Researcher: The target is an Hpt domain-containing protein from Desulfocurvus, possibly just one domain of it: MPHDQPPVLDLESTMNRLKGDRDFLLTLFRVYIDDLPSKLEALEEAAANLELEGLLRTAHSLKGASATIGAPAMREAAERVEAAARRGELDQAVAAIPALRAQALELARLLHEETHKG

The starting nanobody, numbered sequentially along its chain, is: QVQLVESGGGLVQPGGSLRLSCAASGFTPLIGAMAWFRQAPGKEREGVSWLGSASGKTTYVDSVKDRFTISRHNANNTVYLQMNMLKPEDTAIYYCAAQLLYVGSRAAEAFDYWGQGTQVTVSS

Folding the sequences together gives this model.
Amino acid sequence: MPHDQPPVLDLESTMNRLKGDRDFLLTLFRVYIDDLPSKLEALEEAAANLELEGLLRTAHSLKGASATIGAPAMREAAERVEAAARRGELDQAVAAIPALRAQALELARLLHEETHKG
Amino acid sequence: QVQLVESGGGLVQPGGSLRLSCAASGFTPLIGAMAWFRQAPGKEREGVSWLGSASGKTTYVDSVKDRFTISRHNANNTVYLQMNMLKPEDTAIYYCAAQLLYVGSRAAEAFDYWGQGTQVTVSS
């Protein structure tokens, strides 16, 4: 029932796209994890400074990165911020950030587990 | 999943200096900010200094400006607090704290992980 919530990490779909190249997949995961703190800082600073363009740009970047690694829940969380920012709805964009951060933490935990699988 | 261990506390005379260290281990790539807090006897815990992990931006409570310096050694995820010109009112337990993924708040409630604290006593 794909009806309620997108998965945090769709590992099978991503591995299929990468033709089973697990080393490359793990490299993408590490890059994604390493980039998260700067992206979240940029997003929160744009929110604090009431900068719609910064919210839009950063949310768009997170959406694309999440799609690349097969993280649909995070992609949707980023899309909510992006869509509100694109409509000029600053309050709605800012209000969506806590949920995005929560998704990022959950995703990062799973990615970390995958890179340290043993 | 992040562990913080402080060191460097001790007894020092007024006007002296101490350097506190906070070593972070575990899942450290997600740390968005680190900070030092302190709690004096009978008082509430207060923020002392903050460091943004990505930006390197530093902030200080007014009472320690120009006397305390927060810094970071990137290679080993260690944050330092250089405390100069120490006064008796700086006597407190000093805590290192880490915020996973930056939230923009300096309040203690916004910090997810805490060390056990290190005692700094400034006394003649």

Modeller: All structures here are computed, and every effect on binding is a prediction from an interface score rather than a measurement.

Researcher: The first trial edits the nanobody with L30->I, L100->G, L101->F and V103->T. L30 rests on target A108, L100 on target L105 and V103 on target R101. L101 lies against target L36, P37, L40, R101, A104 and L105, and the backbones of L100 and L101 hydrogen-bond to that arginine. What happens?

Modeller: The variant is far inferior by the score, so the starting design remains the reference. No reliable pose emerges, and no single edit can be blamed.

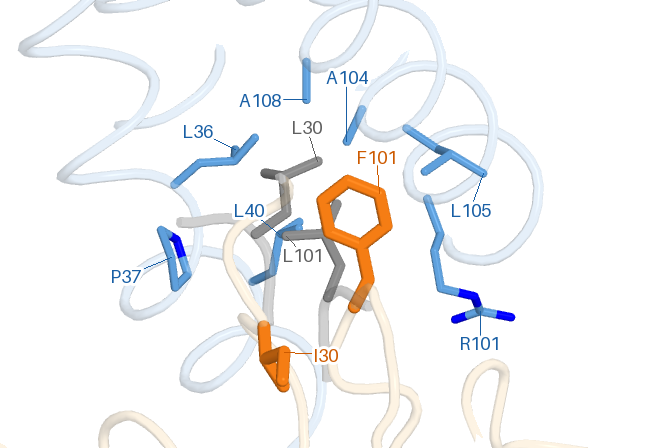
L101->F and L30->I near target L36, P37, L40, L105 and A108, with old side chains gray, new ones orange and target residues blue. Only one of the repeated predictions is pictured each time, with dashes for its possible hydrogen bonds; the text follows the consensus of the predictions, so the two can differ.

Researcher: What about L101->F with P29->S, where the proline only grazes target I33, D34 and P37?

Modeller: Far inferior by the score, again without a dependable pose. Either the bulkier ring or the loss of proline's rigidity could matter.

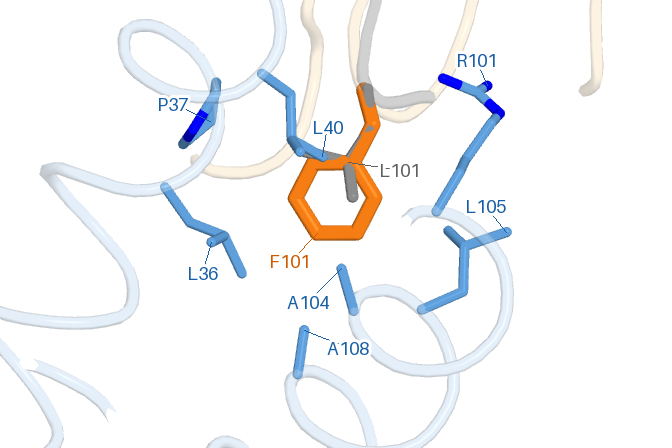
L101->F beside target L36, P37, L40, R101, A104 and L105.

Researcher: Next come F27->H, I31->T, S55->V and L101->R. F27 leans on target I33, A108 and H112, I31 brushes target P37, S55 hydrogen-bonds to target E41, and L101 covers the patch around target L40.

Modeller: By the score this is greatly inferior, and its placement is uncertain. A positive charge plausibly suits neither that largely hydrophobic patch nor the target's neighbouring R101.

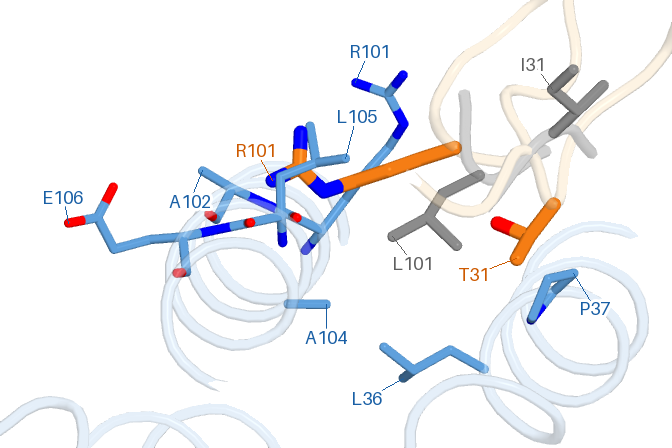
L101->R and I31->T, laid onto the reference pose, near target L36, P37, R101 and L105.

Researcher: And L100->V with L101->F, the two CDR3 leucines that share target L105 and R101?

Modeller: That pair is far inferior by the score. Both residues stay hydrophobic, yet no trustworthy pose forms, so there are no contacts to explain why.

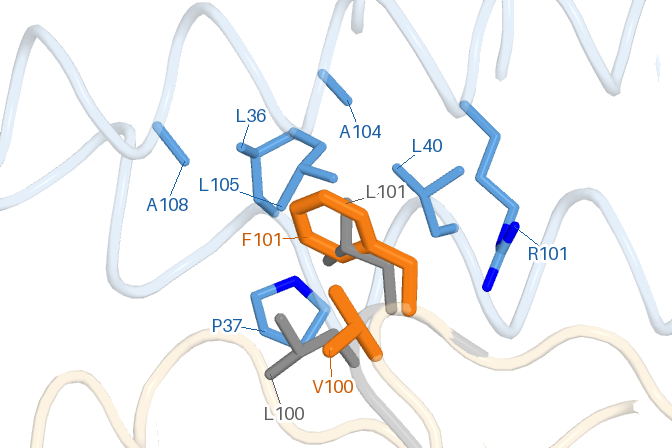
L101->F and L100->V beside target L36, L40, R101 and L105.

Researcher: Suppose L101->F comes with P29->R, A54->W and S55->G. A54 sits against target S38, and S55 supplies hydrogen bonds to target E41.

Modeller: It is inferior by a wide margin on the score, with no settled pose. Tryptophan may crowd CDR2, and glycine lacks serine's hydroxyl, but neither effect is isolated.

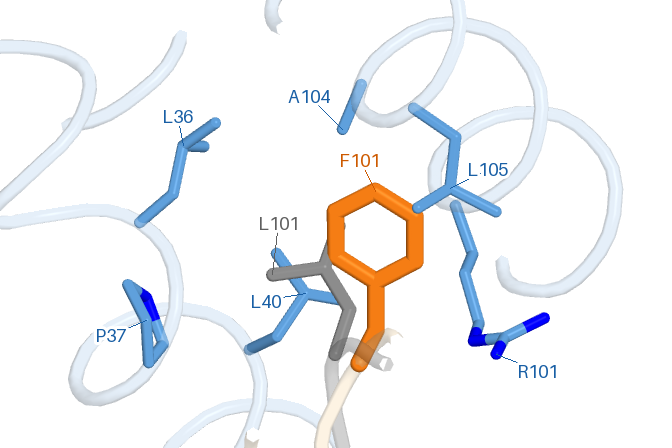
L101->F, laid onto the reference pose, among target L36, P37, L40 and L105.

Researcher: How do P29->G and I31->T fare? Both old residues only skim the target near its P37.

Modeller: The score makes them far inferior, and the docking is unreliable. Such light contacts don't explain that, though these residues might help shape CDR1.

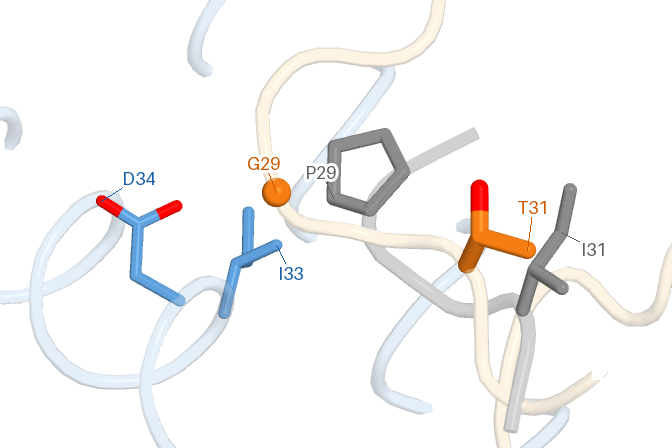
P29->G and I31->T near target I33 and D34.

Researcher: Now take F27->V, I31->F, S55->K and Y102->H. Y102 lies against target E41 and E44, S55 bonds to that same E41, I31 skims target P37, and F27 reaches target I33, A108 and H112.

Modeller: Far inferior by the score, with no credible pose. Shrinking two aromatic contact residues could cost packing, although all three loops change at once.

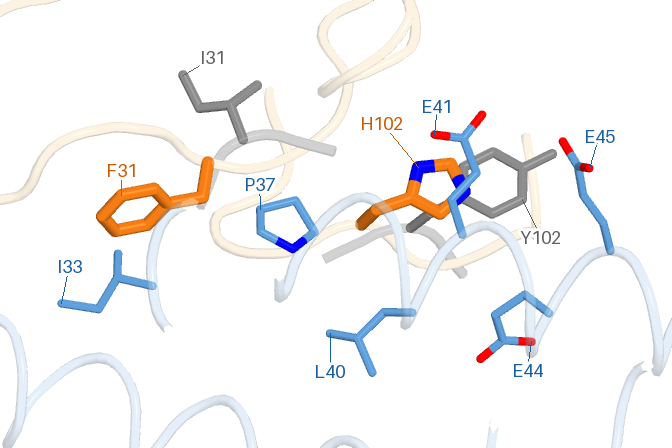
Y102->H and I31->F near target P37, L40, E41 and E44.

Researcher: What of L30->P and S53->T? L30 rests on target A108, while S53 hardly reaches target E41.

Modeller: The result is greatly inferior by the score and cannot be placed confidently. Proline restricts the backbone and may distort CDR1.

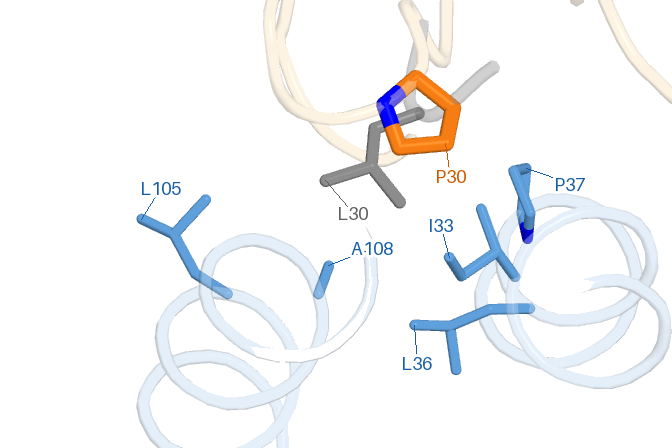
L30->P near target I33, P37, L105 and A108.

Researcher: Then G32->L and L101->E? G32 is only just in touch with target E41, whereas L101 spans the patch around target L40.

Modeller: By the score, far inferior, and the pose is unresolved. Burying a carboxylate among leucines is probably costly, and a side chain at nanobody position 32 may lack room.

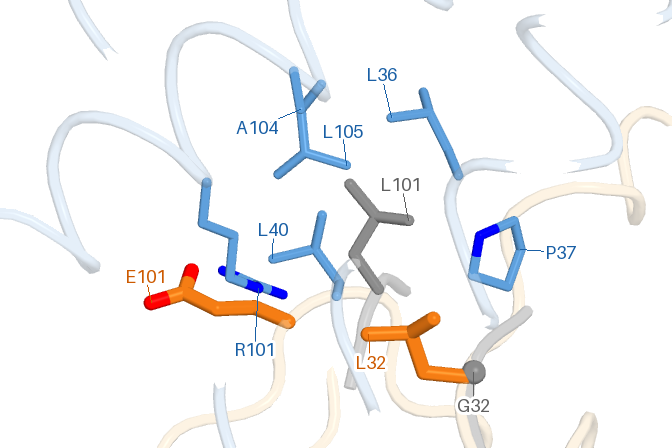
L101->E and G32->L, laid onto the reference pose, near target L36, P37, L40 and R101.

Researcher: Another trial pairs P29->V, at the light contact with target I33, D34 and P37, with L100->E, which replaces a leucine on target L105.

Modeller: It is far inferior by the score, with no firm pose. Glutamate might reach target R101, but it seems a poor partner for a leucine.

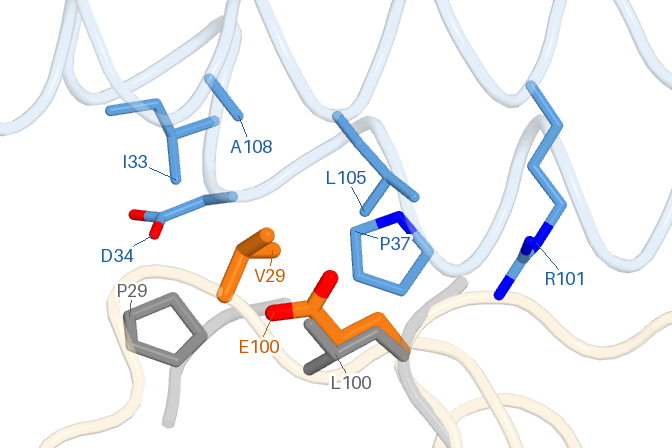
P29->V and L100->E, laid onto the reference pose, near target I33, P37, R101 and L105.

Researcher: What about L30->W and A54->N, at the contacts with target A108 and S38 respectively?

Modeller: They come out greatly inferior by the score. Both side chains grow, so crowding is possible, but there is no reliable pose to check.

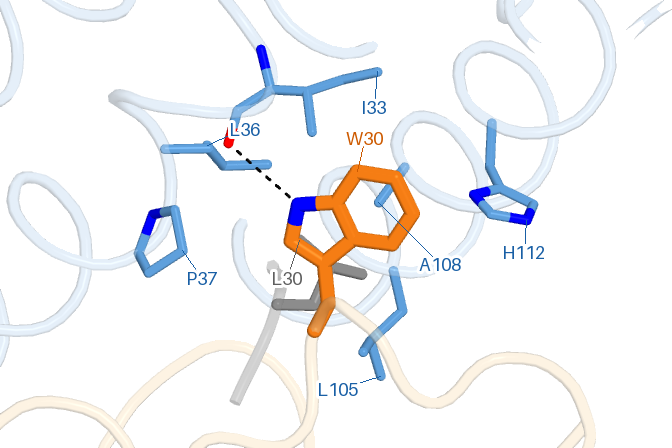
L30->W near target I33, L36, L105, A108 and H112.

Researcher: Now G52->R, L100->V, L101->F and G104->T. Neither glycine has a steady target contact, and the leucines cover the patch around target L105.

Modeller: This is superior by the score and becomes the reference, carrying all four edits forward. R52 forms salt bridges with target E41 and E45. T104 rests on target E44 and hydrogen-bonds to it through the backbone, and V103 now meets that glutamate too. F101 covers the same six target residues as the leucine, while V100 only brushes target L105. The backbone bonds from nanobody positions 55, 100 and 101 drop out, as does the salt bridge from nanobody D112 to target R101.

L100->V and L101->F scored poorly on their own, so the glycine replacements make the difference, singly or together. They probably anchor the nanobody on the target's acidic stretch.

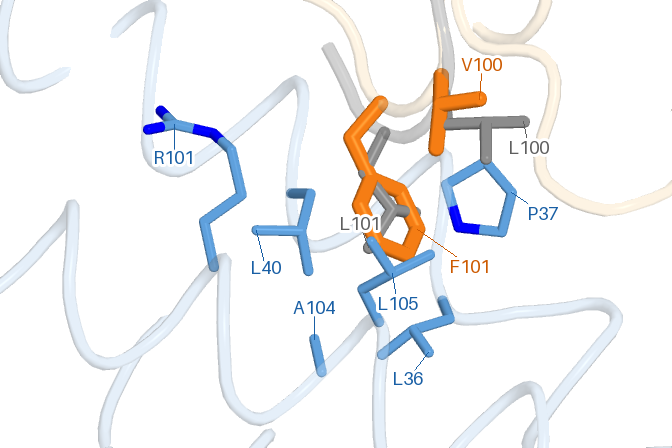
L101->F and L100->V beside target L36, P37, L40, R101, A104 and L105.

Researcher: From there, what do F27->L and S55->F do? F27 lies on target I33, A108 and H112, and S55 retains one hydrogen bond to target E41.

Modeller: They are far inferior by the score. L27 holds only target H112, F55 has no steady contact, and A54 leaves target S38. L30 gains target P37 and the nanobody's D112 salt bridge returns, but these apparently cannot offset the lost packing and hydrogen bond.

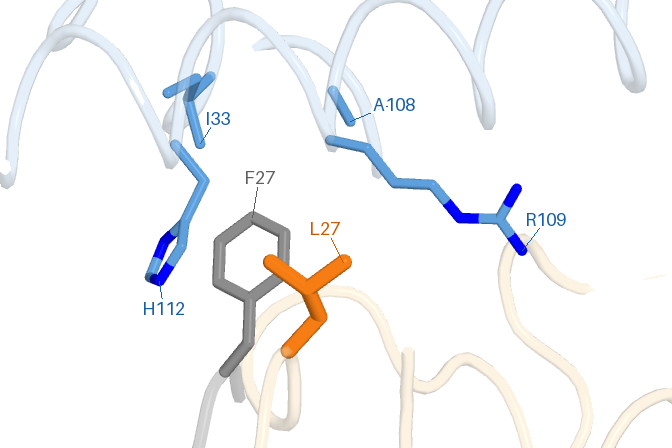
F27->L near target I33, A108, R109 and H112.

Researcher: And F27->P with S55->D, replacing that same ring and hydroxyl?

Modeller: The score rates it far inferior, and no convincing pose remains. Proline lacks the ring's reach, and aspartate would probably repel target E41.

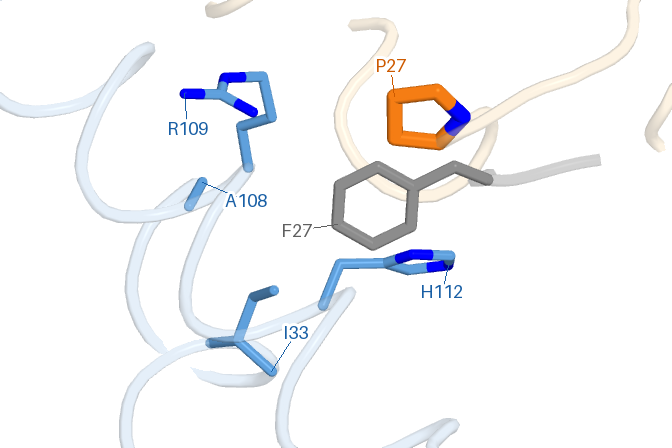
F27->P near target I33, A108, R109 and H112.

Researcher: Next are P29->S and A107->G. P29 grazes target I33, D34 and P37, and A107 has no stable target contact.

Modeller: The variant is superior by the score, so both edits join the reference. S29 grazes the same residues, G107 stays clear of the target, and F27 adds a contact with target R109. Extra flexibility may let the loops settle, though neither edit is isolated.

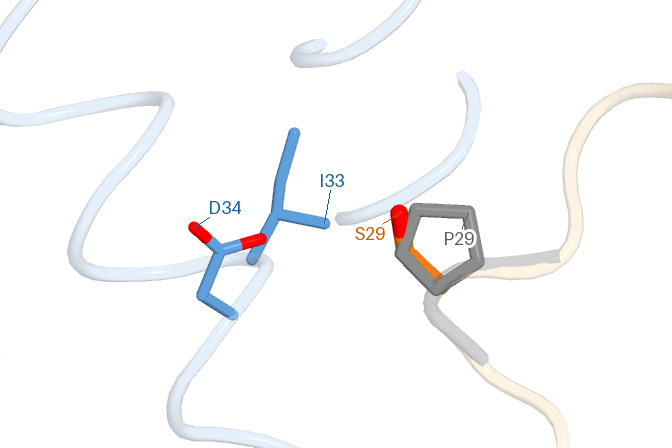
P29->S near target I33 and D34.

Researcher: What about L30->I and S53->R? L30 sits on target A108, while S53 now has no steady partner.

Modeller: By the score it is superior, and both edits carry into the new reference. I30 lightly touches target P37, L105 and A108, and R53 makes no steady contact. The contacts don't explain the gain, although long-range attraction to the target's glutamates is conceivable.

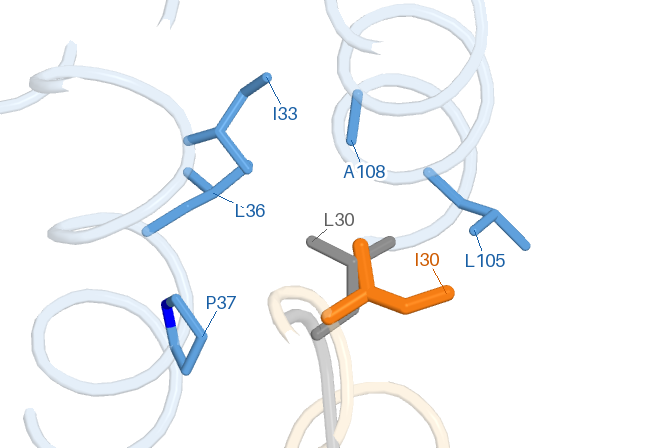
L30->I near target I33, L36, P37, L105 and A108.

Researcher: Then F101->V and T104->P? F101 covers its six-residue patch and has regained the backbone bond to target R101, while T104 rests on and bonds to target E44.

Modeller: That is far inferior by the score. V101 keeps the backbone bond but reaches only target L40 and R101. P104 still touches target E44 but has no backbone NH to donate, and V103 loses that glutamate. An underfilled patch and a missing hydrogen bond probably both contribute.

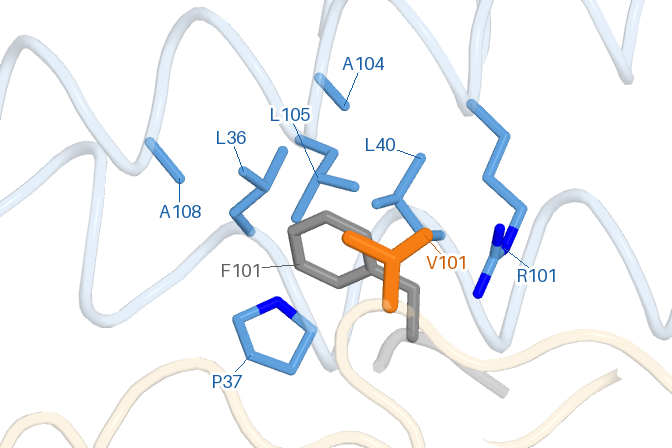
F101->V among target L36, P37, L40, R101, A104 and L105.

Researcher: How about F27->Y and S55->H? F27 contacts target I33, A108, R109 and H112, and S55 bonds to target E41.

Modeller: Greatly inferior by the score. Y27 keeps only target H112, and H55 merely brushes target E41. The added hydroxyl may displace the ring, or histidine may shift the whole pose.

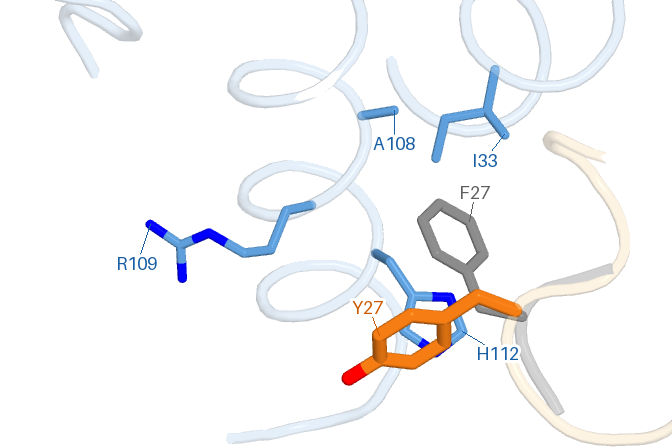
F27->Y near target I33, A108, R109 and H112.

Researcher: Which design is best overall?

Modeller: The one with P29->S, L30->I, G52->R, S53->R, L100->V, L101->F, G104->T and A107->G. It is far superior to the start by the score, with a moderately confident predicted interface: QVQLVESGGGLVQPGGSLRLSCAASGFTSIIGAMAWFRQAPGKEREGVSWLRRASGKTTYVDSVKDRFTISRHNANNTVYLQMNMLKPEDTAIYYCAAQVFYVTSRGAEAFDYWGQGTQVTVSS

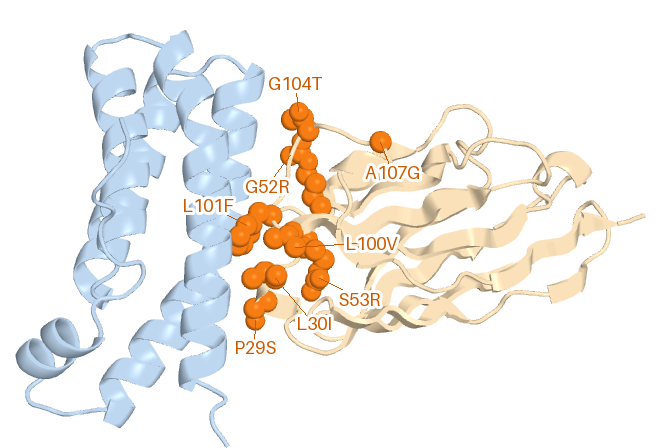
The final complex, target pale blue and nanobody pale orange, with side chains that differ from the start as orange spheres.

Researcher: What does this target want from a binder?

Modeller: The predictions favor covering its helical hydrophobic patch while engaging the neighbouring glutamates. Nanobody position 101 suits a large hydrophobic side chain against target L36, P37, L40, A104 and L105, with V100 alongside and both backbones bonding to target R101. F27 provides a second hydrophobic contact, across target I33, A108, R109 and H112, and the small A54 fits against target S38.

On the acidic side, they favor R52 pairing with target E41 and E45, the S55 hydroxyl bonding to target E41, and Y102, V103 and T104 lying on target E44, with a free backbone NH at 104.

They argue against charged or small residues at nanobody position 101, proline at 104, and replacing F27 or S55. Those edits always came with others, and F27 never changed without S55, so each warning is an inference. Context matters too: V100 and F101 were favored only in the company of R52 and T104.